Substitutions in an antibody Fv against an actinomycete cupin protein

The target is a cupin domain-containing protein from Actinomycetes, and the sequence used may be a single domain of it. The site consists mostly of loops, with a few strand and helix residues, and mixes charged side chains with tryptophans and prolines. All structures and binding effects described here are predicted by computation, and none is measured.

Target sequence: MPDLYESDALTPKQAWDGVSVRLLSGQRMTMAIAELGPNVRVPRHRHDNEQIGTVIQGSARFVTDTESCELHAGGTYRLPGGIPHEVTAGTEGAVIVECFSPPRDDWDSLPEAPSGSLRWPTRPDWR

Starting Fv: VH: EVQLQQSGPDLVKPGASVKISCKTSGYTSTYINYHWVKQSHGKSLEWIGGISSANGKTSYNQKFKDKATMTVDKSSSTGYMELRSLTSEDSAVYYCTRVQNPGGNSGFSDYWGQGTLVTVSS VL: DIQMTQTTSSLSASLGDRVTITCSASQGIKEYVNWYQQKPDGTVKLLIYYSDFLQSGVPSRFSGSGSGTDYSLTISNLEPEDIATYYCQQTSNGPPTFGGGTKLEIK

A model of the two together, with the target as the first chain:
Amino acid sequence: MPDLYESDALTPKQAWDGVSVRLLSGQRMTMAIAELGPNVRVPRHRHDNEQIGTVIQGSARFVTDTESCELHAGGTYRLPGGIPHEVTAGTEGAVIVECFSPPRDDWDSLPEAPSGSLRWPTRPDWR
Amino acid sequence: EVQLQQSGPDLVKPGASVKISCKTSGYTSTYINYHWVKQSHGKSLEWIGGISSANGKTSYNQKFKDKATMTVDKSSSTGYMELRSLTSEDSAVYYCTRVQNPGGNSGFSDYWGQGTLVTVSS
Amino acid sequence: DIQMTQTTSSLSASLGDRVTITCSASQGIKEYVNWYQQKPDGTVKLLIYYSDFLQSGVPSRFSGSGSGTDYSLTISNLEPEDIATYYCQQTSNGPPTFGGGTKLEIK
Repeated sequence: MPDLYESDALTPKQAWDGVSVRLLSGQRMTMAIAELGPNVRVPRHRHDNEQIGTVIQGSARFVTDTESCELHAGGTYRLPGGIPHEVTAGTEGAVIVECFSPPRDDWDSLPEAPSGSLRWPTRPDWR
Repeated sequence: EVQLQQSGPDLVKPGASVKISCKTSGYTSTYINYHWVKQSHGKSLEWIGGISSANGKTSYNQKFKDKATMTVDKSSSTGYMELRSLTSEDSAVYYCTRVQNPGGNSGFSDYWGQGTLVTVSS
Repeated sequence: DIQMTQTTSSLSASLGDRVTITCSASQGIKEYVNWYQQKPDGTVKLLIYYSDFLQSGVPSRFSGSGSGTDYSLTISNLEPEDIATYYCQQTSNGPPTFGGGTKLEIK
């Protein structure tokens, strides 16, 4: 059964301090829309899920053991499963769309974050 | 930097209740996941439970579900834990912590309050 | 509930020594292990999370390792400020549980 949503209809959840995520999970993957506050640091961590994403708005610095790169809107990344990584949002924060495979089942139990409008680029002429 | 400031020590009589506060400052998010931890004299640490400041949802260690009640006041950035029907076994230091939880049960307490000594006099 | 065992309750070592503190789980815990330092005055700090990640601001002489049921914390060059009790914690399943602690003293 397909699920069709506007992004704001997805309930935000708290993943890290200063990081809220809206999730859409299927059988084989999870898509997340992440909002990182200004200068928010996601501590160095790892997970078995492969992670691929793009920055939609703002900026974030991605750090692994072998490389570091600051990505702005349109920047893309792939983090193989098991690779330790850290993310720091720029002074304007960041909005990131990313996918995980296999699904992030560990995120099913995340607490709900306070409700609010998703920071998302608005282009009325596209709708 | 995040700081958790707990209320001062309490000397209480058996059968009474005590309410411990944990005020958070230096926080960049409006959400905090509070956990409470008990340490009896000379003993290890025991997890009591956790509460989300976002929606007040709680999770209790079964051992403490009839002893402790956790609440939050989001407007003052303060978490609370009330211990009821106190006995000498409840004499301990109680810590509040902030927990980073990147998914399910994989959390860690990255900031700790200074602890609150509760002494139940017989 | 998962039991965490620190078989060494007290340990003495000299300044500059390499010290290893161990922790065993009653079942596999998938590296969901944290290490905490409790100073004599009762203050508690996170040292290591997820088995081997160093918390920001913690000296690099601290490191963690392990897998399955067996985990350890290593201090590579013991300093006077490292007088403390060290606790492991699992967060893999059920209520989070702590080891009994290892008190470290410097000769």

Binder residues are marked HC for the heavy chain or LC for the light chain, and unmarked residues belong to the target. Numbering is sequential along each chain and follows no antibody scheme. Each candidate is built on and compared with the working design, the best so far, which begins as the starting Fv.

The first candidate is HC Y31F, in CDR-H1, where the tyrosine rests against Q14 and P114. Predicted affinity is essentially unchanged, and the working design stays. The phenylalanine keeps those contacts and adds A113, while LC Y50 loses touch with H45. The hydroxyl appears dispensable here.

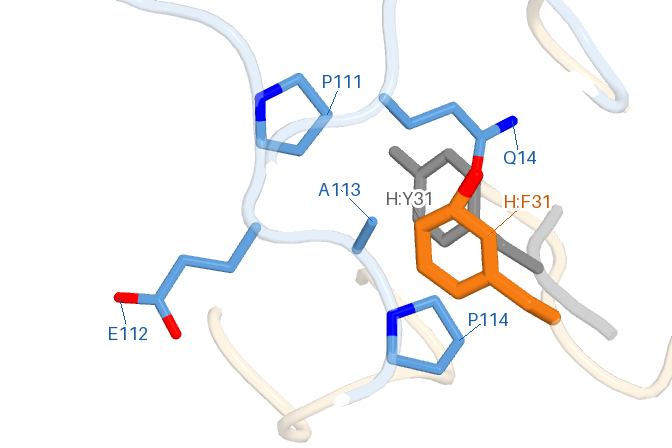
HC Y31F near target Q14, A113 and P114, with the old side chain in gray, the new one in orange and target residues in blue. The close-ups each come from a single predicted structure, whose polar contacts are dashed; the discussion ignores those that don't recur across predictions.

HC S52N replaces a CDR-H2 serine that only grazes P111 and E112. This candidate is about as good a predicted binder as the working design and is not adopted. The longer asparagine lies against P111 and hydrogen bonds to the E112 backbone. Burying an amide costs it some hydration, which may cancel the gain.

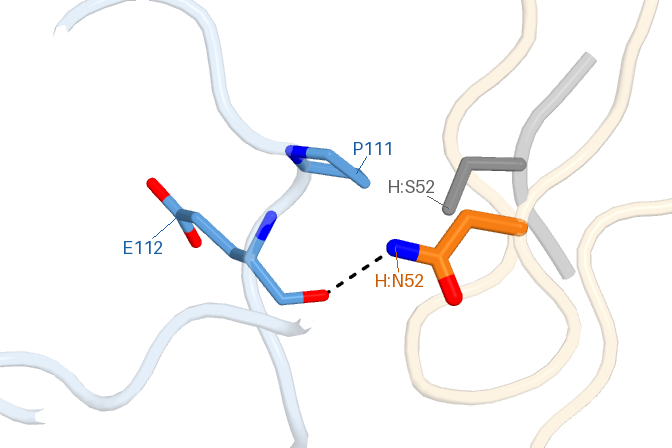
HC S52N beside target P111 and E112.

LC Y49F alters a framework tyrosine that leans on R44 and hydrogen bonds to its backbone. Predicted affinity decreases sharply, and the substitution is dropped. No reliable bound arrangement emerges, so there are no new contacts to read. Since only the hydroxyl is removed, its bond to R44 is probably an important anchor.

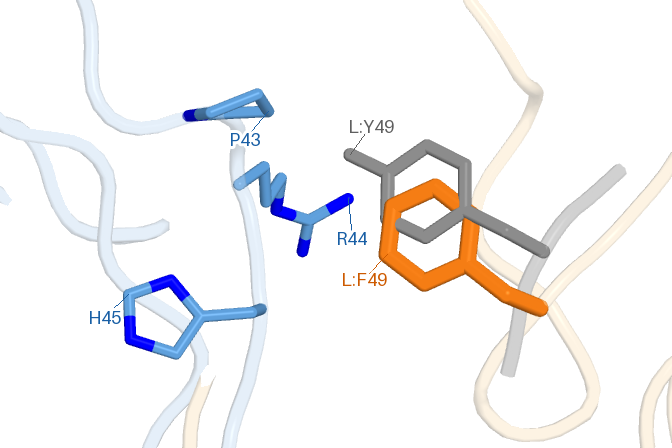
LC Y49F with target P43, R44 and H45.

The next candidate is HC Y31R + HC R98N + LC D52H. HC Y31 contacts Q14 and P114, HC R98 in CDR-H3 forms a salt bridge with D17, and LC D52 in CDR-L2 forms one with R46. It is a much poorer predicted binder and is set aside. The complex cannot be modelled with confidence. Losing charge pairing on both chains is a plausible cause, though the arginine introduced at HC 31 could also contribute.

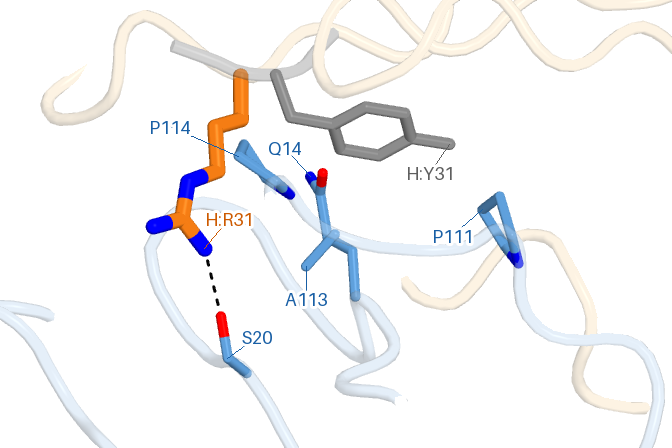
HC Y31R with target Q14, P111, A113 and P114.

HC P102G changes a CDR-H3 proline that sits against W16 and hydrogen bonds through its backbone to W107. Predicted affinity increases, and this becomes the working design. The glycine keeps the W107 bond and adds backbone bonds to R104 and to the main chain of A15. Elsewhere HC Y31 reaches A113, HC N33 meets P111 and HC N55 bonds to E112, while HC G104 loses its bonds to D106 and S109 and LC Y50 leaves H45. Glycine has the backbone NH that proline lacks and no side chain to accommodate, which likely lets the loop settle against A15.

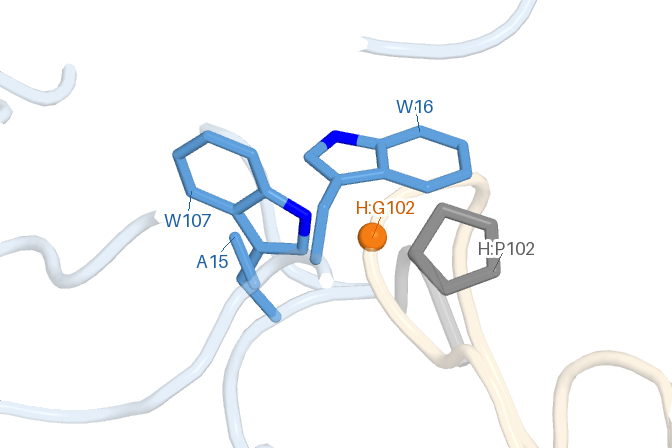
HC P102G among target A15, W16 and W107.

HC N55H + HC Q100N + LC Y50W follows. HC N55 in CDR-H2 hydrogen bonds to E112, HC Q100 in CDR-H3 lies against W16 and D17 and bonds to the D17 backbone, and LC Y50 in CDR-L2 just brushes R46. The result is a poorer predicted binder, which is not kept. The histidine rests on E112 and bonds to its backbone, and the tryptophan covers W16 and H45. The shorter asparagine retains the D17 bond but gives up the packing. HC A54 also loses A113, and HC G102 loses R104. The lost packing at HC 100 may matter, but the substitutions cannot be judged separately.

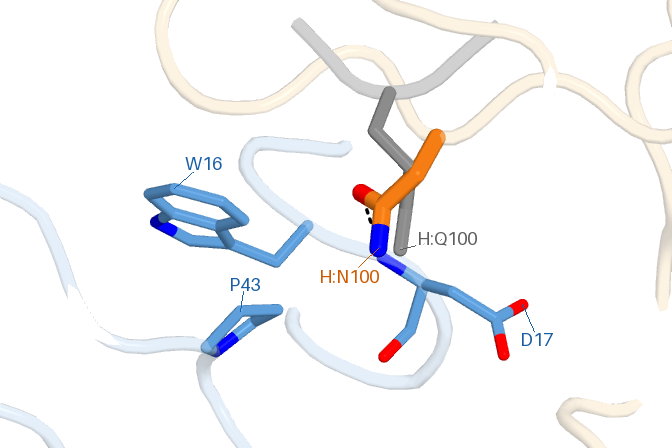
HC Q100N with target W16, D17 and P43.

HC Y31F + HC G102F + HC G104A changes the tyrosine on Q14, A113 and P114, the glycine bonded to A15, R104 and W107, and a second CDR-H3 glycine that scarcely meets R104 and D106. Predicted affinity decreases, so the working design stands. HC F31 keeps the same partners, HC A104 makes backbone bonds to D106 and S109, and LC Y50 gains R46. HC F102 packs against W16 but loses the glycine's backbone bonds, and HC N55 releases E112. Bulk at HC 102 is the likeliest cause, although this candidate does not isolate it.

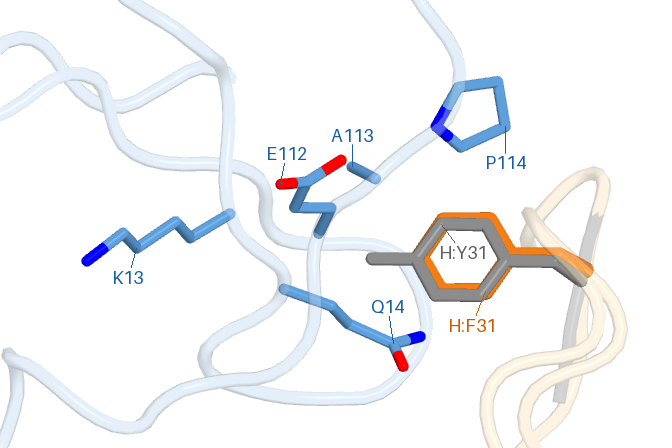
HC Y31F with target Q14, E112, A113 and P114.

LC Q55E introduces a negative charge in CDR-L2, at a residue with no lasting target contact. Predicted affinity holds level, and the substitution is not taken up. The glutamate finds no steady partner either, and is probably too far away to matter.

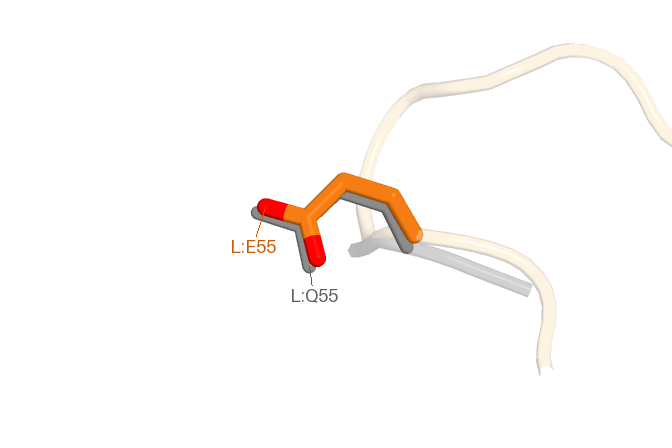
LC Q55E, with no target residue near enough to be drawn.

HC S52N is tried again, now alongside HC G102, with the serine still only skimming P111 and E112. The candidate is neither a better nor a poorer predicted binder, and the serine stays. As before, the asparagine contacts P111 and bonds to the E112 backbone, with no evident net benefit.

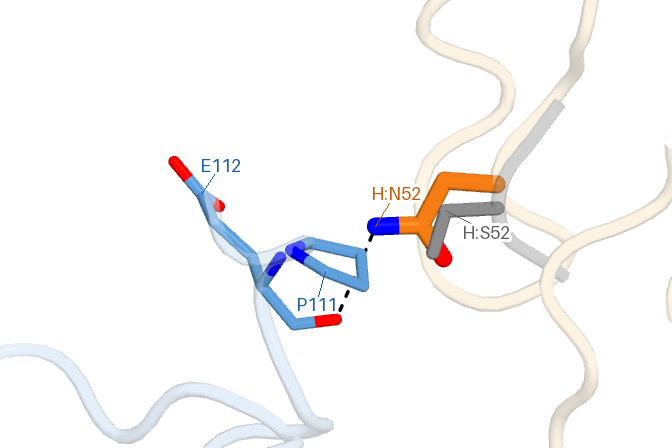
HC S52N next to target P111 and E112.

HC Y31V puts a small, branched side chain in place of the ring on Q14, A113 and P114. Predicted affinity is about the same, and the working design is unchanged. The valine touches the same residues and adds a backbone bond to Q14. HC S29 gains D17, while HC A54 loses P114. This patch seems to accept nonpolar packing without requiring an aromatic ring.

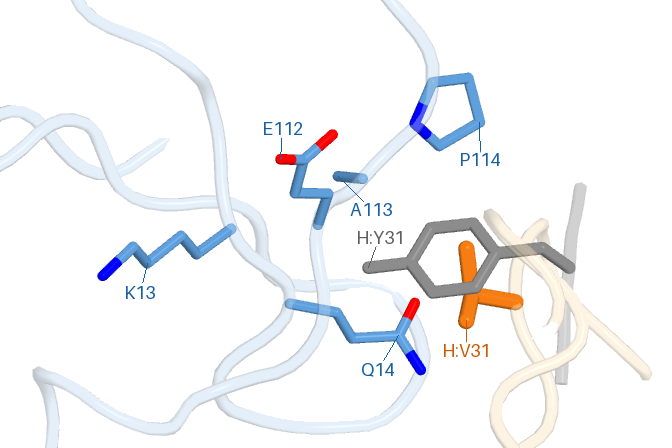
HC Y31V with target Q14, A113 and P114.

LC E31D shortens a CDR-L1 glutamate that forms a salt bridge with R46. This is a better predicted binder and becomes the working design. The aspartate keeps the bridge, and the gains appear on the other chain: HC K57 contacts E112, HC N101 pairs its backbone with that of A15, and HC N105 rests on D106. A shorter acid has less freedom to lose on binding and may also seat the Fv slightly differently, though the local contact alone does not explain the improvement.

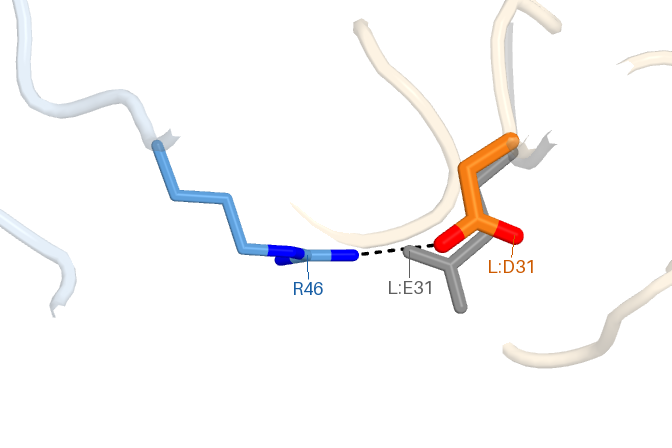
LC E31D facing target R46.

HC G102Y places a large ring at the glycine whose backbone bonds to A15, R104 and W107. Predicted affinity decreases steeply, and the glycine is retained. The tyrosine lies against W16 and H45 and bonds to the R46 backbone, but the glycine's bonds are gone. HC N33 also loses Q14 and P111, and HC S52 loses the E112 backbone. As with proline and phenylalanine, a side chain here meets W16 and the A15 bond is absent, suggesting that it holds the loop away from its preferred position.

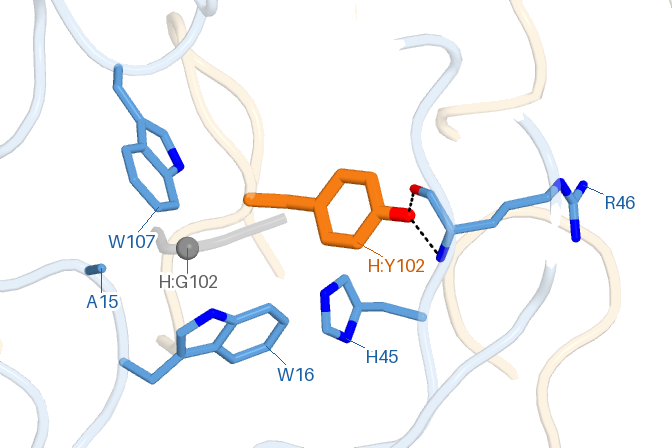
HC G102Y among target A15, W16, H45, R46 and W107.

The next combination is HC Y31F + HC S52N + LC Y32E. HC Y31 packs against Q14, A113 and P114, HC S52 now bonds to the E112 backbone, and LC Y32 in CDR-L1 lightly touches D106. It is a poorer predicted binder and is discarded. The HC replacements preserve their contacts, with HC F31 adding a backbone bond to Q14, while the glutamate has no stable partner. HC S29 loses a bond to D17, HC A54 loses A113 and HC K57 loses E112. Each HC substitution is neutral alone on earlier designs, so suspicion falls on the new acid, which D106 may repel.

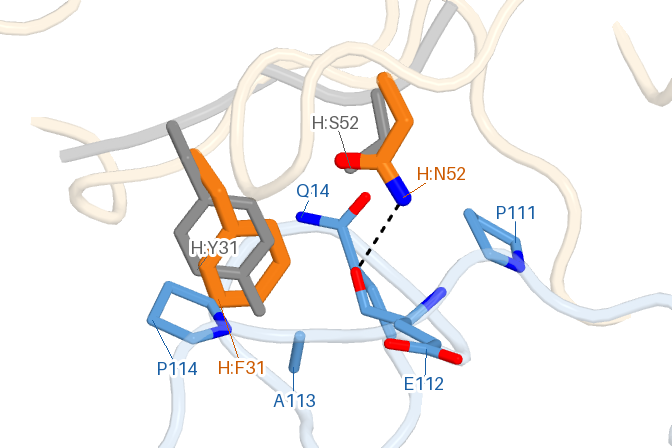
HC Y31F and HC S52N with target Q14, P111, E112, A113 and P114.

HC Y31F + HC Y34I + HC S52N again changes the tyrosine on Q14, A113 and P114 and the serine bonded to E112, together with a CDR-H1 tyrosine that has no persistent target contact. Predicted affinity increases, and all three substitutions enter the working design. HC F31 and HC N52 keep their predecessors' contacts, and the isoleucine also stays off the target. HC S29 gains a bond to the G18 backbone and HC N105 a backbone bond to S109, while HC A54 loses A113 and both HC N55 and HC K57 lose contacts with E112. The isoleucine might reshape CDR-H1 from beneath, but it is never tested alone, and the contacts give no clear explanation.

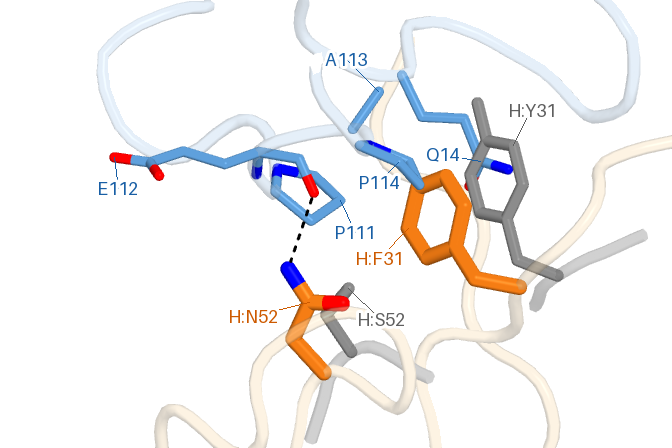
HC Y31F and HC S52N near target Q14, P111, E112, A113 and P114.

HC T28D + HC N33D + LC Y32L changes a CDR-H1 threonine that touches G18 and bonds through its backbone to D17, an asparagine resting on P111, and the tyrosine at the edge of D106. This candidate is a far poorer predicted binder and is not carried forward. It yields no trustworthy model of the complex. The added acids may be repelled by D17 and E112, and losing the LC 32 ring may also hurt.

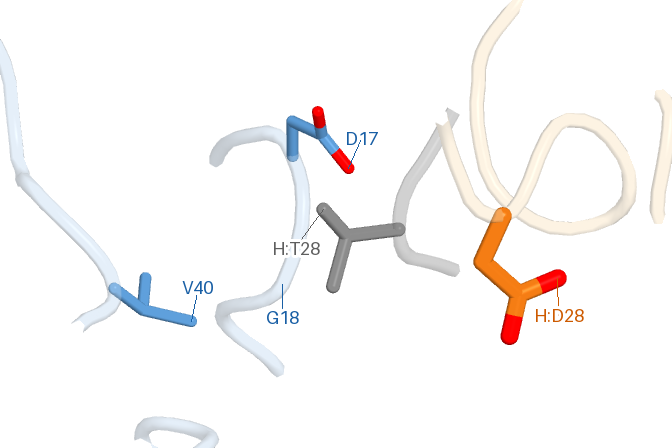
HC T28D with target D17, G18 and V40.

The best design overall carries HC Y31F + HC Y34I + HC S52N + HC P102G + LC E31D. It is a much better predicted binder than the starting Fv, and its interface is modelled with confidence.

Final Fv: VH: EVQLQQSGPDLVKPGASVKISCKTSGYTSTFINIHWVKQSHGKSLEWIGGINSANGKTSYNQKFKDKATMTVDKSSSTGYMELRSLTSEDSAVYYCTRVQNGGGNSGFSDYWGQGTLVTVSS VL: DIQMTQTTSSLSASLGDRVTITCSASQGIKDYVNWYQQKPDGTVKLLIYYSDFLQSGVPSRFSGSGSGTDYSLTISNLEPEDIATYYCQQTSNGPPTFGGGTKLEIK

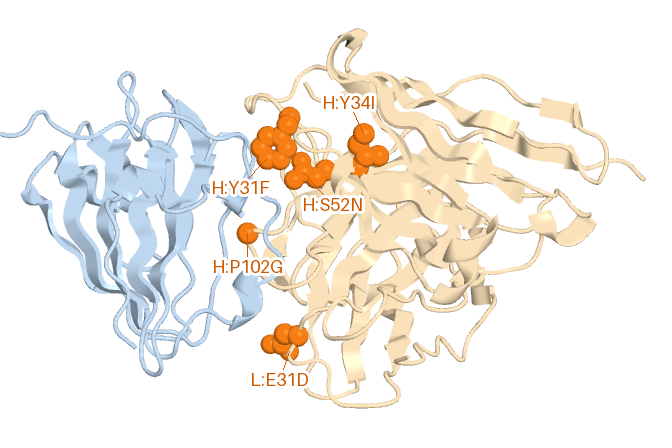
The whole final complex, with the target in pale blue, the binder in pale orange and side chains that differ from the start as orange spheres.

Against this target, the predictions favor a close backbone fit flanked by complementary charges. CDR-H3 does best with glycine at HC 102, bonded to A15 and W107, while HC Q100 and HC F108 cover W16 and HC N105 meets D106 and S109. D17 pairs with HC R98 and takes hydrogen bonds from HC T28 and HC S29. R46 pairs with acids at LC 31 and LC 52, with aspartate preferred over glutamate at LC 31. The R44 backbone calls for the hydroxyl of LC Y49, and the ring of LC F53 lies across R44, H45, R46 and P84.

The patch formed by Q14, A113 and P114 accepts tyrosine, phenylalanine or valine at HC 31. E112 takes a backbone bond from serine or asparagine at HC 52 and, in the final model, a salt bridge from HC K57. The predictions most clearly disfavor a bulky residue at HC 102 and loss of the LC 49 hydroxyl. On the weaker evidence of combined substitutions, they also argue against breaking the salt bridges to D17 and R46, shortening HC Q100, replacing LC Y32, or adding acids near the target's own acidic residues.